An arginine projected from one of the helices in this site, giving a largely greasy surface a prominent positive charge. It belonged to our target, an SseB protein N-terminal domain-containing protein from Actinomycetes, and our binder was a nanobody. Every structure and binding effect you will meet here was computed, and none was tested at the bench.

The target sequence: MARALTDADRAGFFRILATADLYLPQVGPPRAGADEARGQTFITGEFAGQTVLPVFTSVEGLAAFSGAYTTTSYTELRQKWPTPQWWLAVNPGYPIDAYLPVEAVEAAARGELEIQTAGEAIVDAMADDPEAASALLDTDEALRAAAARADTAGYVDRLLDARVVVPTARKVADPQEILEEGFPWLMAGVPDAPAIEVFTSAEMFAAAHPDQGPSVTLPFVLLAGVCPQGHALSVNPGIPWGIEVPADQVRSLLLWQPRDGSGEGADR

The starting nanobody: EVQLVESGGGLVQAGGSLRLSCAASGSISRFAVIGWYRQAPGKQRVVVASIFRDGETLYSNSVKGRFTISRDNAKNTVYLQMNSLKPEDTAVYYCWLLKDVDNEYWGQGTQVTVSS

Backbone model:
């Protein structure tokens, strides 16, 4: 998280992109009738109403998105680009991402175009007041934007106001059972460093647990208050804008002092 | 539903002591966290002290060593012993109970004013 979030050299990012191996998500075996115009089936997405073709700069980054891939290059993508209506999406869903026409990569690499991350664009578009802009975003967007700006305080402030999904070892009919001994925590990590996984949305949970096993939804502050001692909290594990809260800091989050903001939003 | 009523606030000179009490209308033997918050004029409400189900206590750095949180489950009451008070401790103090997934309870607050 910290490495990618503080890099202000966007032109350098695109220079590397233009020369690196790129990993293109692949659907399973070819299907009849699927986008046969070029004899290939592409996984596409949508960003702001724009159809995008996702690529990744690492196999590790792709793994959260797809289990299968083809290795390619920018040169190959440019030469074989399926249609001018599609944009390139680089590392979509990560803090250092980019969405642009495929031909724009070269100008971006020369510094002639400024290509913001999705998180930066959202923050800039919402207001000059980052706290007000964050309040208008859903939780995942706000956390991603805070991570992209290396705003640790804003990240924690938003997380403390969030409701989160916590996987359980068995179905729990009443989430209030979390207050009882014997609550069926689903332990992650290793015996010497156990952790509780935490997901900031149903979408994040479903992405990590496609089988959609049992879970409870509850306020993050409640989780921090009842989490078994000695367990870390792994917030959105495997996601670059996720965080790990060390076991000895989990309860200290309840002492977190928010930045000196409006104060008028305090609950009673 | 639980109601929380704070008492014990007032005016005190710097270096003095006060003991705040928070009486709950229901049992406080089952909860996630019980705490004290304070809100100085024009500022956000911030945590001062917390006590967890297993008896662990945590304090903000500004009050550590001077304040002590405790509870009496038989009386459904939470206390904040405040010693060596400073003008910076002037605030409305709120009792807070994080009971369960849908229930967070706040008292109405008690004013503490520390004169120099």
């Amino acid at each position: 998280m910290a490495r990618a979030l503080t890099d202000a050299d966007r032109a350098g990012f695109f220079r590397i992109l233009a020369t690196a191996d790129l990993y293109l998500p692949q659907v399973g075996p070819p299907r009849a009738g699927a986008d046969e115009a070029r004899g290939q089936t592409f996984i596409t997405g949508e960003f702001a109403g724009q159809t995008v073709l996702p690529v990744f700069t690492s196999v590790e980054g792709l793994a959260a998105f797809s289990g299968a891939y083809t290795t390619t290059s920018y040169t190959e993508l440019r030469q074989k680009w399926p249609t001018p209506q599609w944009w390139l999406a680089v590392n979509p869903g990560y803090p250092i991402d980019a969405y642009l026409p495929v031909e724009a990569v070269e100008a971006a690499a020369r510094g002639e175009l400024e290509i913001q991350t999705a998180g930066e664009a959202i923050v800039d578009a919402m207001a000059d007041d980052p706290e007000a802009a964050s309040a208008l975003l859903d939780t995942d967007e706000a956390l991603r934007a805070a991570a992209a700006r290396a705003d640790t305080a804003g990240y924690v402030d938003r997380l403390l106001d969030a409701r989160v999904v916590v996987p359980t070892a068995r179905k729990v009919a009443d989430p209030q059972e979390i207050l009882e001994e014997g609550f069926p925590w689903l332990m992650a990590g290793v015996p010497d460093a156990p952790a509780i996984e935490v997901f900031t949305s149903a979408e994040m949970f479903a992405a990590a647990h496609p089988d959609q096993g049992p879970s409870v939804t509850l306020p993050f502050v409640l989780l921090a208050g009842v989490c078994p001692q000695g367990h870390a909290l792994s917030v959105n594990p495997g996601i670059p804008w996720g965080i790990e809260v060390p076991a000895d800091q989990v309860r200290s989050l309840l002492l977190w002092q928010p930045r000196d903001g409006s104060g008028e939003g305090a609950d009673r | 539903e639980v109601q929380l009523v704070e008492s014990g606030g007032g005016l005190v000179q710097a270096g003095g002591s006060l003991r705040l009490s928070c009486a709950a209308s229901g049992s406080i033997s089952r909860f996630a966290v019980i705490g004290w918050y304070r809100q100085a004029p024009g500022k956000q409400r911030v945590v001062v002290a917390s006590i967890f189900r297993d008896g662990e206590t945590l304090y903000s750095n500004s009050v550590k060593g001077r304040f002590t949180i405790s509870r009496d489950n038989a009386k459904n009451t939470v206390y904040l012993q405040m010693n060596s008070l400073k003008p910076e401790d002037t605030a409305v103090y709120y009792c807070w109970l994080l009971k369960d997934v849908d229930n967070e309870y706040w008292g109405q607050g008690t004013q503490v004013t520390v004169s120099s």

Numbering ran sequentially along each chain, not by an antibody scheme. Each design made one swap in the best binder so far, which I'll call the parent sequence.

## Design 1: V101P

We began in the binder's CDR3, where V101 nestled against target P175, Q176, L218 and L222. As for V101P, the binder ended up binding about as well as before in the prediction. Proline lost L218 but kept the rest, so another compact, nonpolar residue apparently sufficed. The parent sequence kept valine.

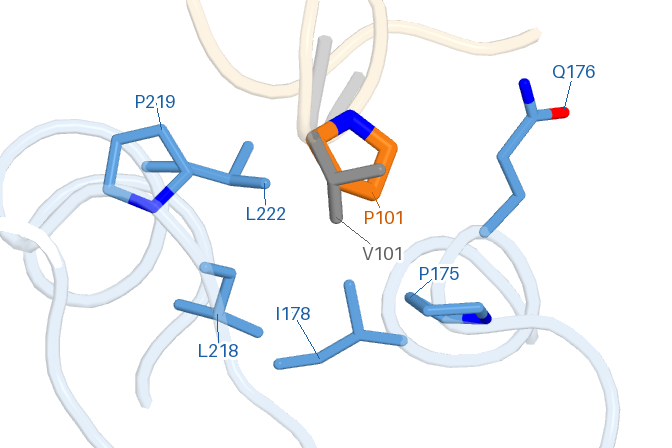
V101P near target P175, Q176, L218 and L222, with the old side chain gray, the new one orange and the target's residues blue. Throughout, dashed lines are the polar contacts of just the one model drawn; some don't hold up in repeat predictions, and the text doesn't count them.

## Design 2: D102R

Next door, D102 formed a salt bridge with target R163. What D102R did to predicted binding was reduce it. The variant could not be placed reliably, perhaps because positive charge now faced positive charge. Aspartate stayed.

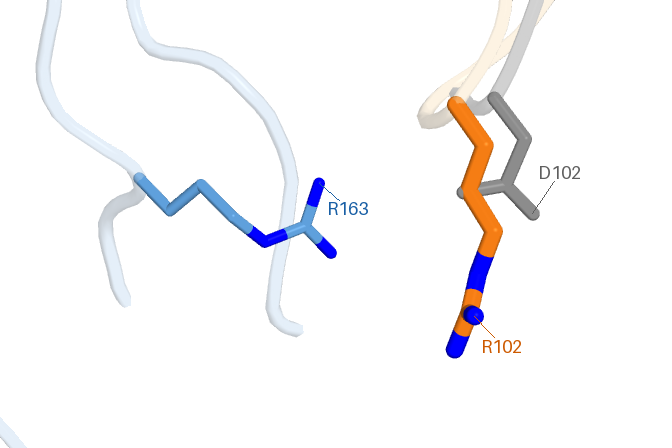
D102R beside target R163.

## Design 3: Y59M

In CDR2, Y59 only grazed target L255. With Y59M, modelled binding held steady. Methionine grazed the same leucine, suggesting that the aromatic ring contributed little. The swap was not kept.

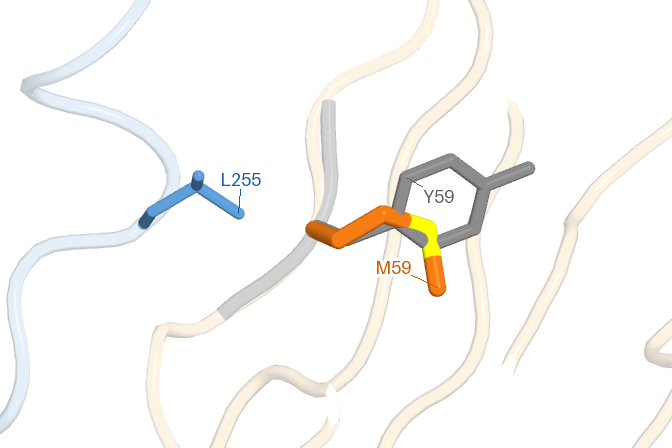
Y59M near target L255.

## Design 4: R53L

Also in CDR2, R53 lay against target L179 and hydrogen-bonded to its backbone. Predicted affinity following R53L turned out higher. Leucine gave up that bond and only brushed L179, so the contacts did not explain the gain. Possibly a charged side chain had been costly beside a greasy one. R53L entered the parent sequence.

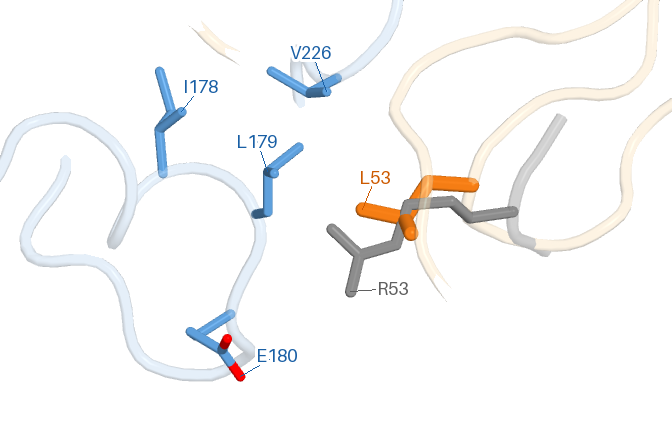
R53L near target I178, L179, E180 and V226.

## Design 5: R30N

Now consider another binder arginine, R30 in CDR1, which paired with target E180. Provided R30N was present, the binder's hold was expected to loosen. Asparagine, shorter and neutral, found no lasting partner, and the missing salt bridge was the likely cost. R30 remained.

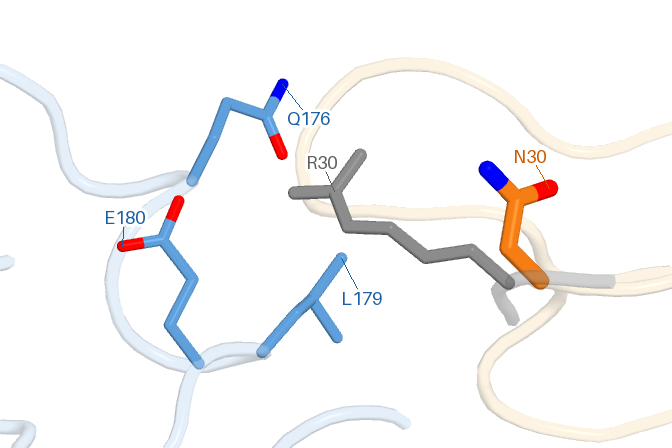
R30N near target Q176, L179 and E180.

## Design 6: D100N

Back in CDR3, D100 rested against target Q176 and hydrogen-bonded to it. The D100N variant, modelled with the target, was seemingly a much weaker binder. Its position in the complex was uncertain. Asparagine has nearly aspartate's shape, so I would suspect that the charge or hydrogen-bonding pattern mattered. We kept D100.

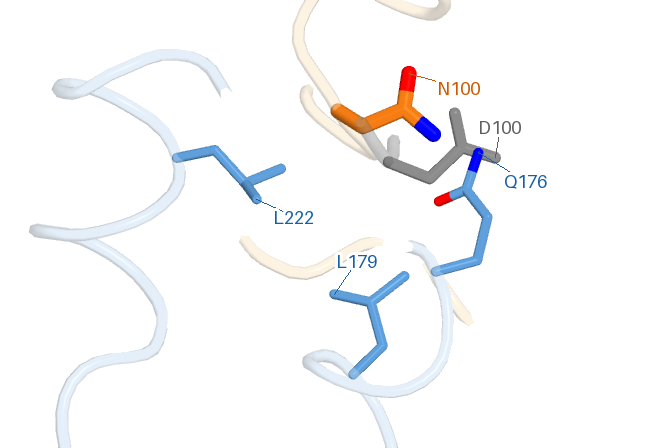
D100N laid onto the earlier design's pose, near target Q176, L179 and L222.

## Design 7: F31Y

F31, in CDR1, had no consistent contact with the target. As for F31Y, which added just a hydroxyl, the binder ended up worse in predicted binding. No dependable pose emerged, and the contacts offered no explanation. Phenylalanine stayed.

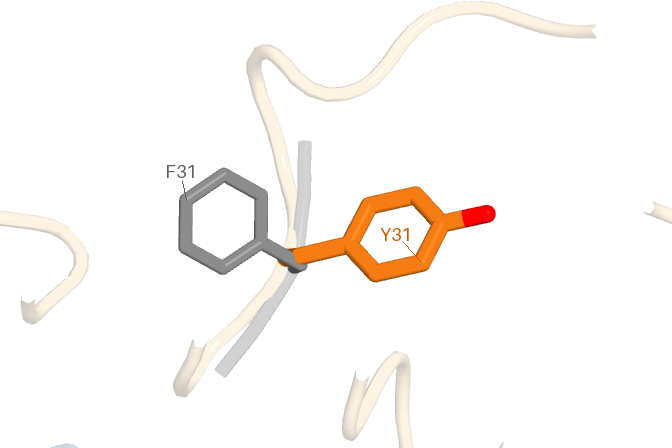
F31Y, with no target residue close enough to be drawn.

## Design 8: Y59P

We returned to the binder's Y59, at the fringe of target L255. What Y59P did to computed binding was lower it. The faint contact survived. Since methionine had been tolerated, proline's constrained backbone and missing amide hydrogen were plausible culprits. The parent sequence was unchanged.

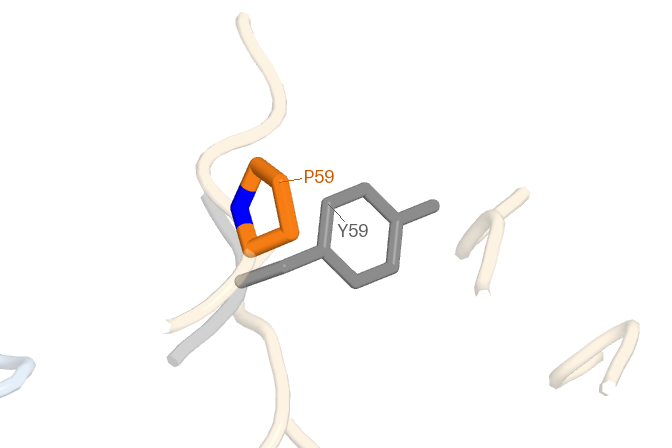
Y59P, with no target residue near enough to show.

## Design 9: D54F

Here we reached that projecting target arginine, R251. D54, in CDR2, formed a salt bridge with it and a hydrogen bond with target Q229. With D54F, predicted binding weakened sharply. The model could not settle on a placement, probably because a bulky, nonpolar ring could supply neither interaction. D54 was retained.

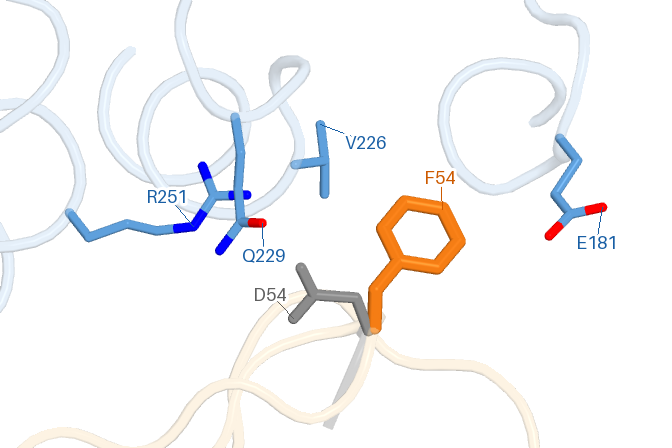
D54F near target E181, V226, Q229 and R251.

## Design 10: T57I

T57, further along CDR2, had no regular partner on the target. Computed affinity following T57I turned out higher. Isoleucine found no partner either, while binder V33 eased away from target L254, and binder V101 from target L218. The contacts left this gain unexplained, though an effect on the binder's own structure was conceivable. T57I joined R53L in the parent sequence.

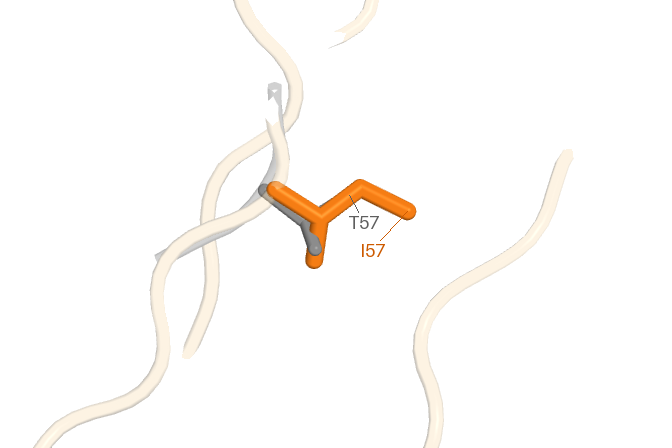
T57I, with no target residue within drawing range.

## Design 11: D100V

In this parent sequence, CDR3's D100 still leaned on target Q176. Provided D100V was present, the binder's grip was predicted to loosen greatly. As with asparagine, the pose became unreliable. Valine offered neither charge nor side-chain hydrogen bonding, which again suggested a role for the carboxylate. The swap was dropped.

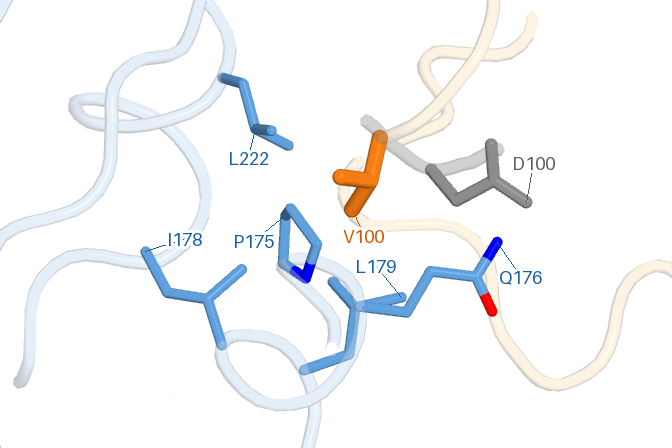
D100V near target P175, Q176, L179 and L222.

## Design 12: D54K

What about reversing the charge at binder D54, the partner of target Q229 and R251? The D54K variant, modelled in the complex, was seemingly a weaker binder. Lysine lost both partners and merely skimmed target E181. Elsewhere, binder V33, L53 and D100 gained contacts with target L254, V226 and Q176, respectively, but these apparently could not compensate. Together with phenylalanine, this argued for keeping the acid, and it stayed.

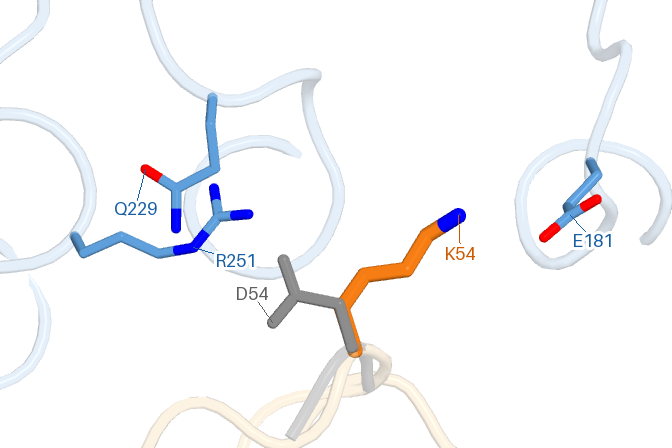
D54K near target E181, Q229 and R251.

## Design 13: E56Y

CDR2's other acid, E56, also formed a salt bridge with target R251. As for E56Y, the binder ended up binding less well in the model. Tyrosine made only glancing contact with Q229 and R251, and binder L58 slipped off R251. Binder V33 and V101 regained target L254 and L218, but the lost charge pair probably mattered more. Glutamate remained.

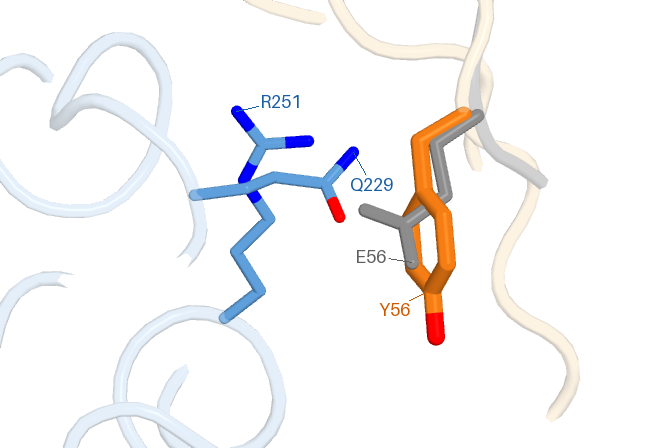
E56Y beside target Q229 and R251.

## Design 14: D100H

We came back to binder D100, sitting against target Q176. What D100H did to expected binding was reduce it, though less severely than asparagine or valine had. Histidine still lay against Q176, but neighboring binder D102 lost a hydrogen bond it had by now formed with that glutamine. All these replacements removed the negative charge, which plausibly helped organize the loop. D100 stayed.

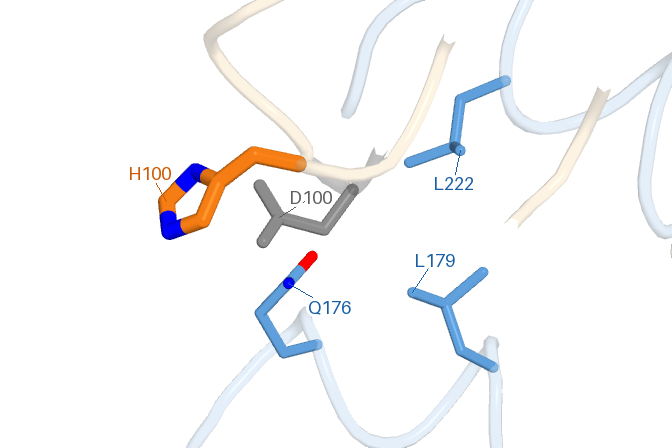
D100H near target Q176, L179 and L222.

## Design 15: V33I

In CDR1, V33 was by now only lightly touching target G225 and L254. With V33I, predicted binding improved greatly. Isoleucine settled against G225, where the absence of a side chain likely left room for an extra carbon. Binder D100 recovered its hydrogen bond to target Q176 and binder V101 its contact with L218, although binder L58 lost R251. V33I was carried into the parent sequence.

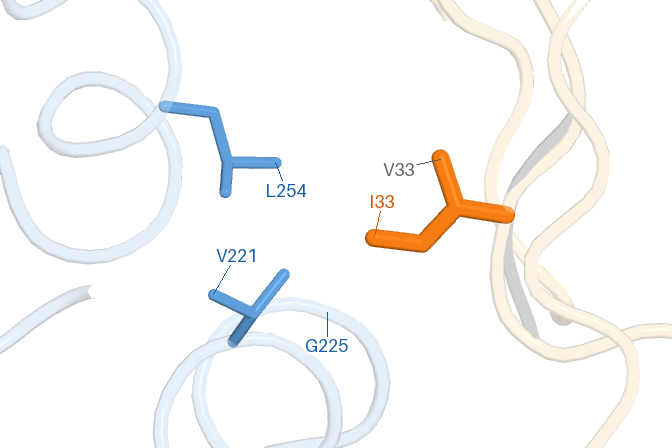
V33I near target V221, G225 and L254, with the old binder laid onto the new pose.

## Design 16: V101T

CDR3's V101 sat among target P175, Q176, L218 and L222, with its backbone hydrogen-bonded to Q176. Modelled affinity following V101T turned out far lower. Threonine kept all those contacts and even added a hydrogen bond to Q176, so lost contacts were not the explanation. Given that nonpolar proline had been tolerated earlier, the likely cost was burying a hydroxyl in a greasy patch. Valine stayed.

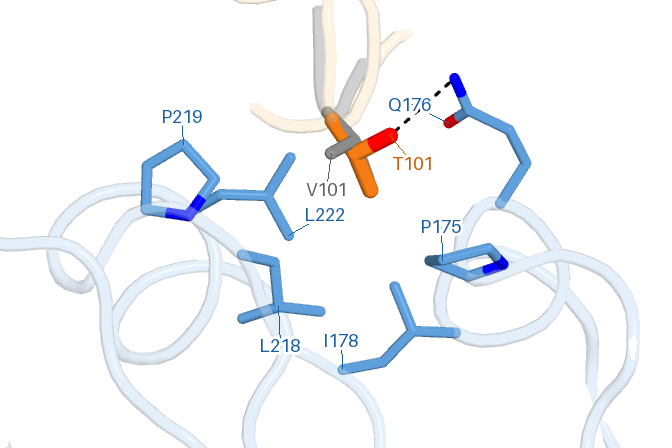
V101T near target P175, Q176, L218 and L222.

## What the predictions favored

The best design combined R53L, T57I and V33I. It was predicted to bind far better than the starting nanobody, with moderate confidence in the modelled interface.

Its sequence: EVQLVESGGGLVQAGGSLRLSCAASGSISRFAIIGWYRQAPGKQRVVVASIFLDGEILYSNSVKGRFTISRDNAKNTVYLQMNSLKPEDTAVYYCWLLKDVDNEYWGQGTQVTVSS

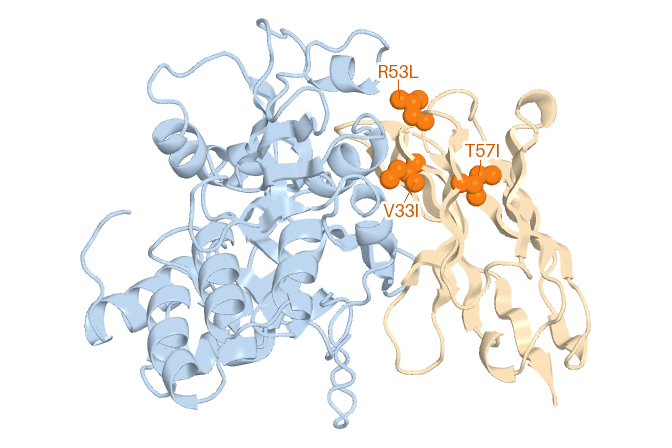
The whole final complex, with the target pale blue, the binder pale orange and the side chains changed by R53L, T57I and V33I as orange spheres.

So what did this target want? The predictions favored acids at binder positions 54 and 56, facing target R251 and Q229, and arginine at 30, facing target E180. In CDR3, they favored aspartates at 100 and 102, both finally hydrogen-bonded to target Q176.

The other side chains they favored were nonpolar: isoleucine at binder position 33 against target G225, a compact residue at 101 beside target L222, leucine at 53 near target L179, and isoleucine at 57, away from direct contact. Binder V47, F52, L58, W96 and L98 also packed against the target's helices, but were never varied.

The things to avoid, on these predictions, were neutralizing or reversing the favored charges, putting proline at 59, adding a hydroxyl at 31, and making 101 polar, even for the sake of another hydrogen bond.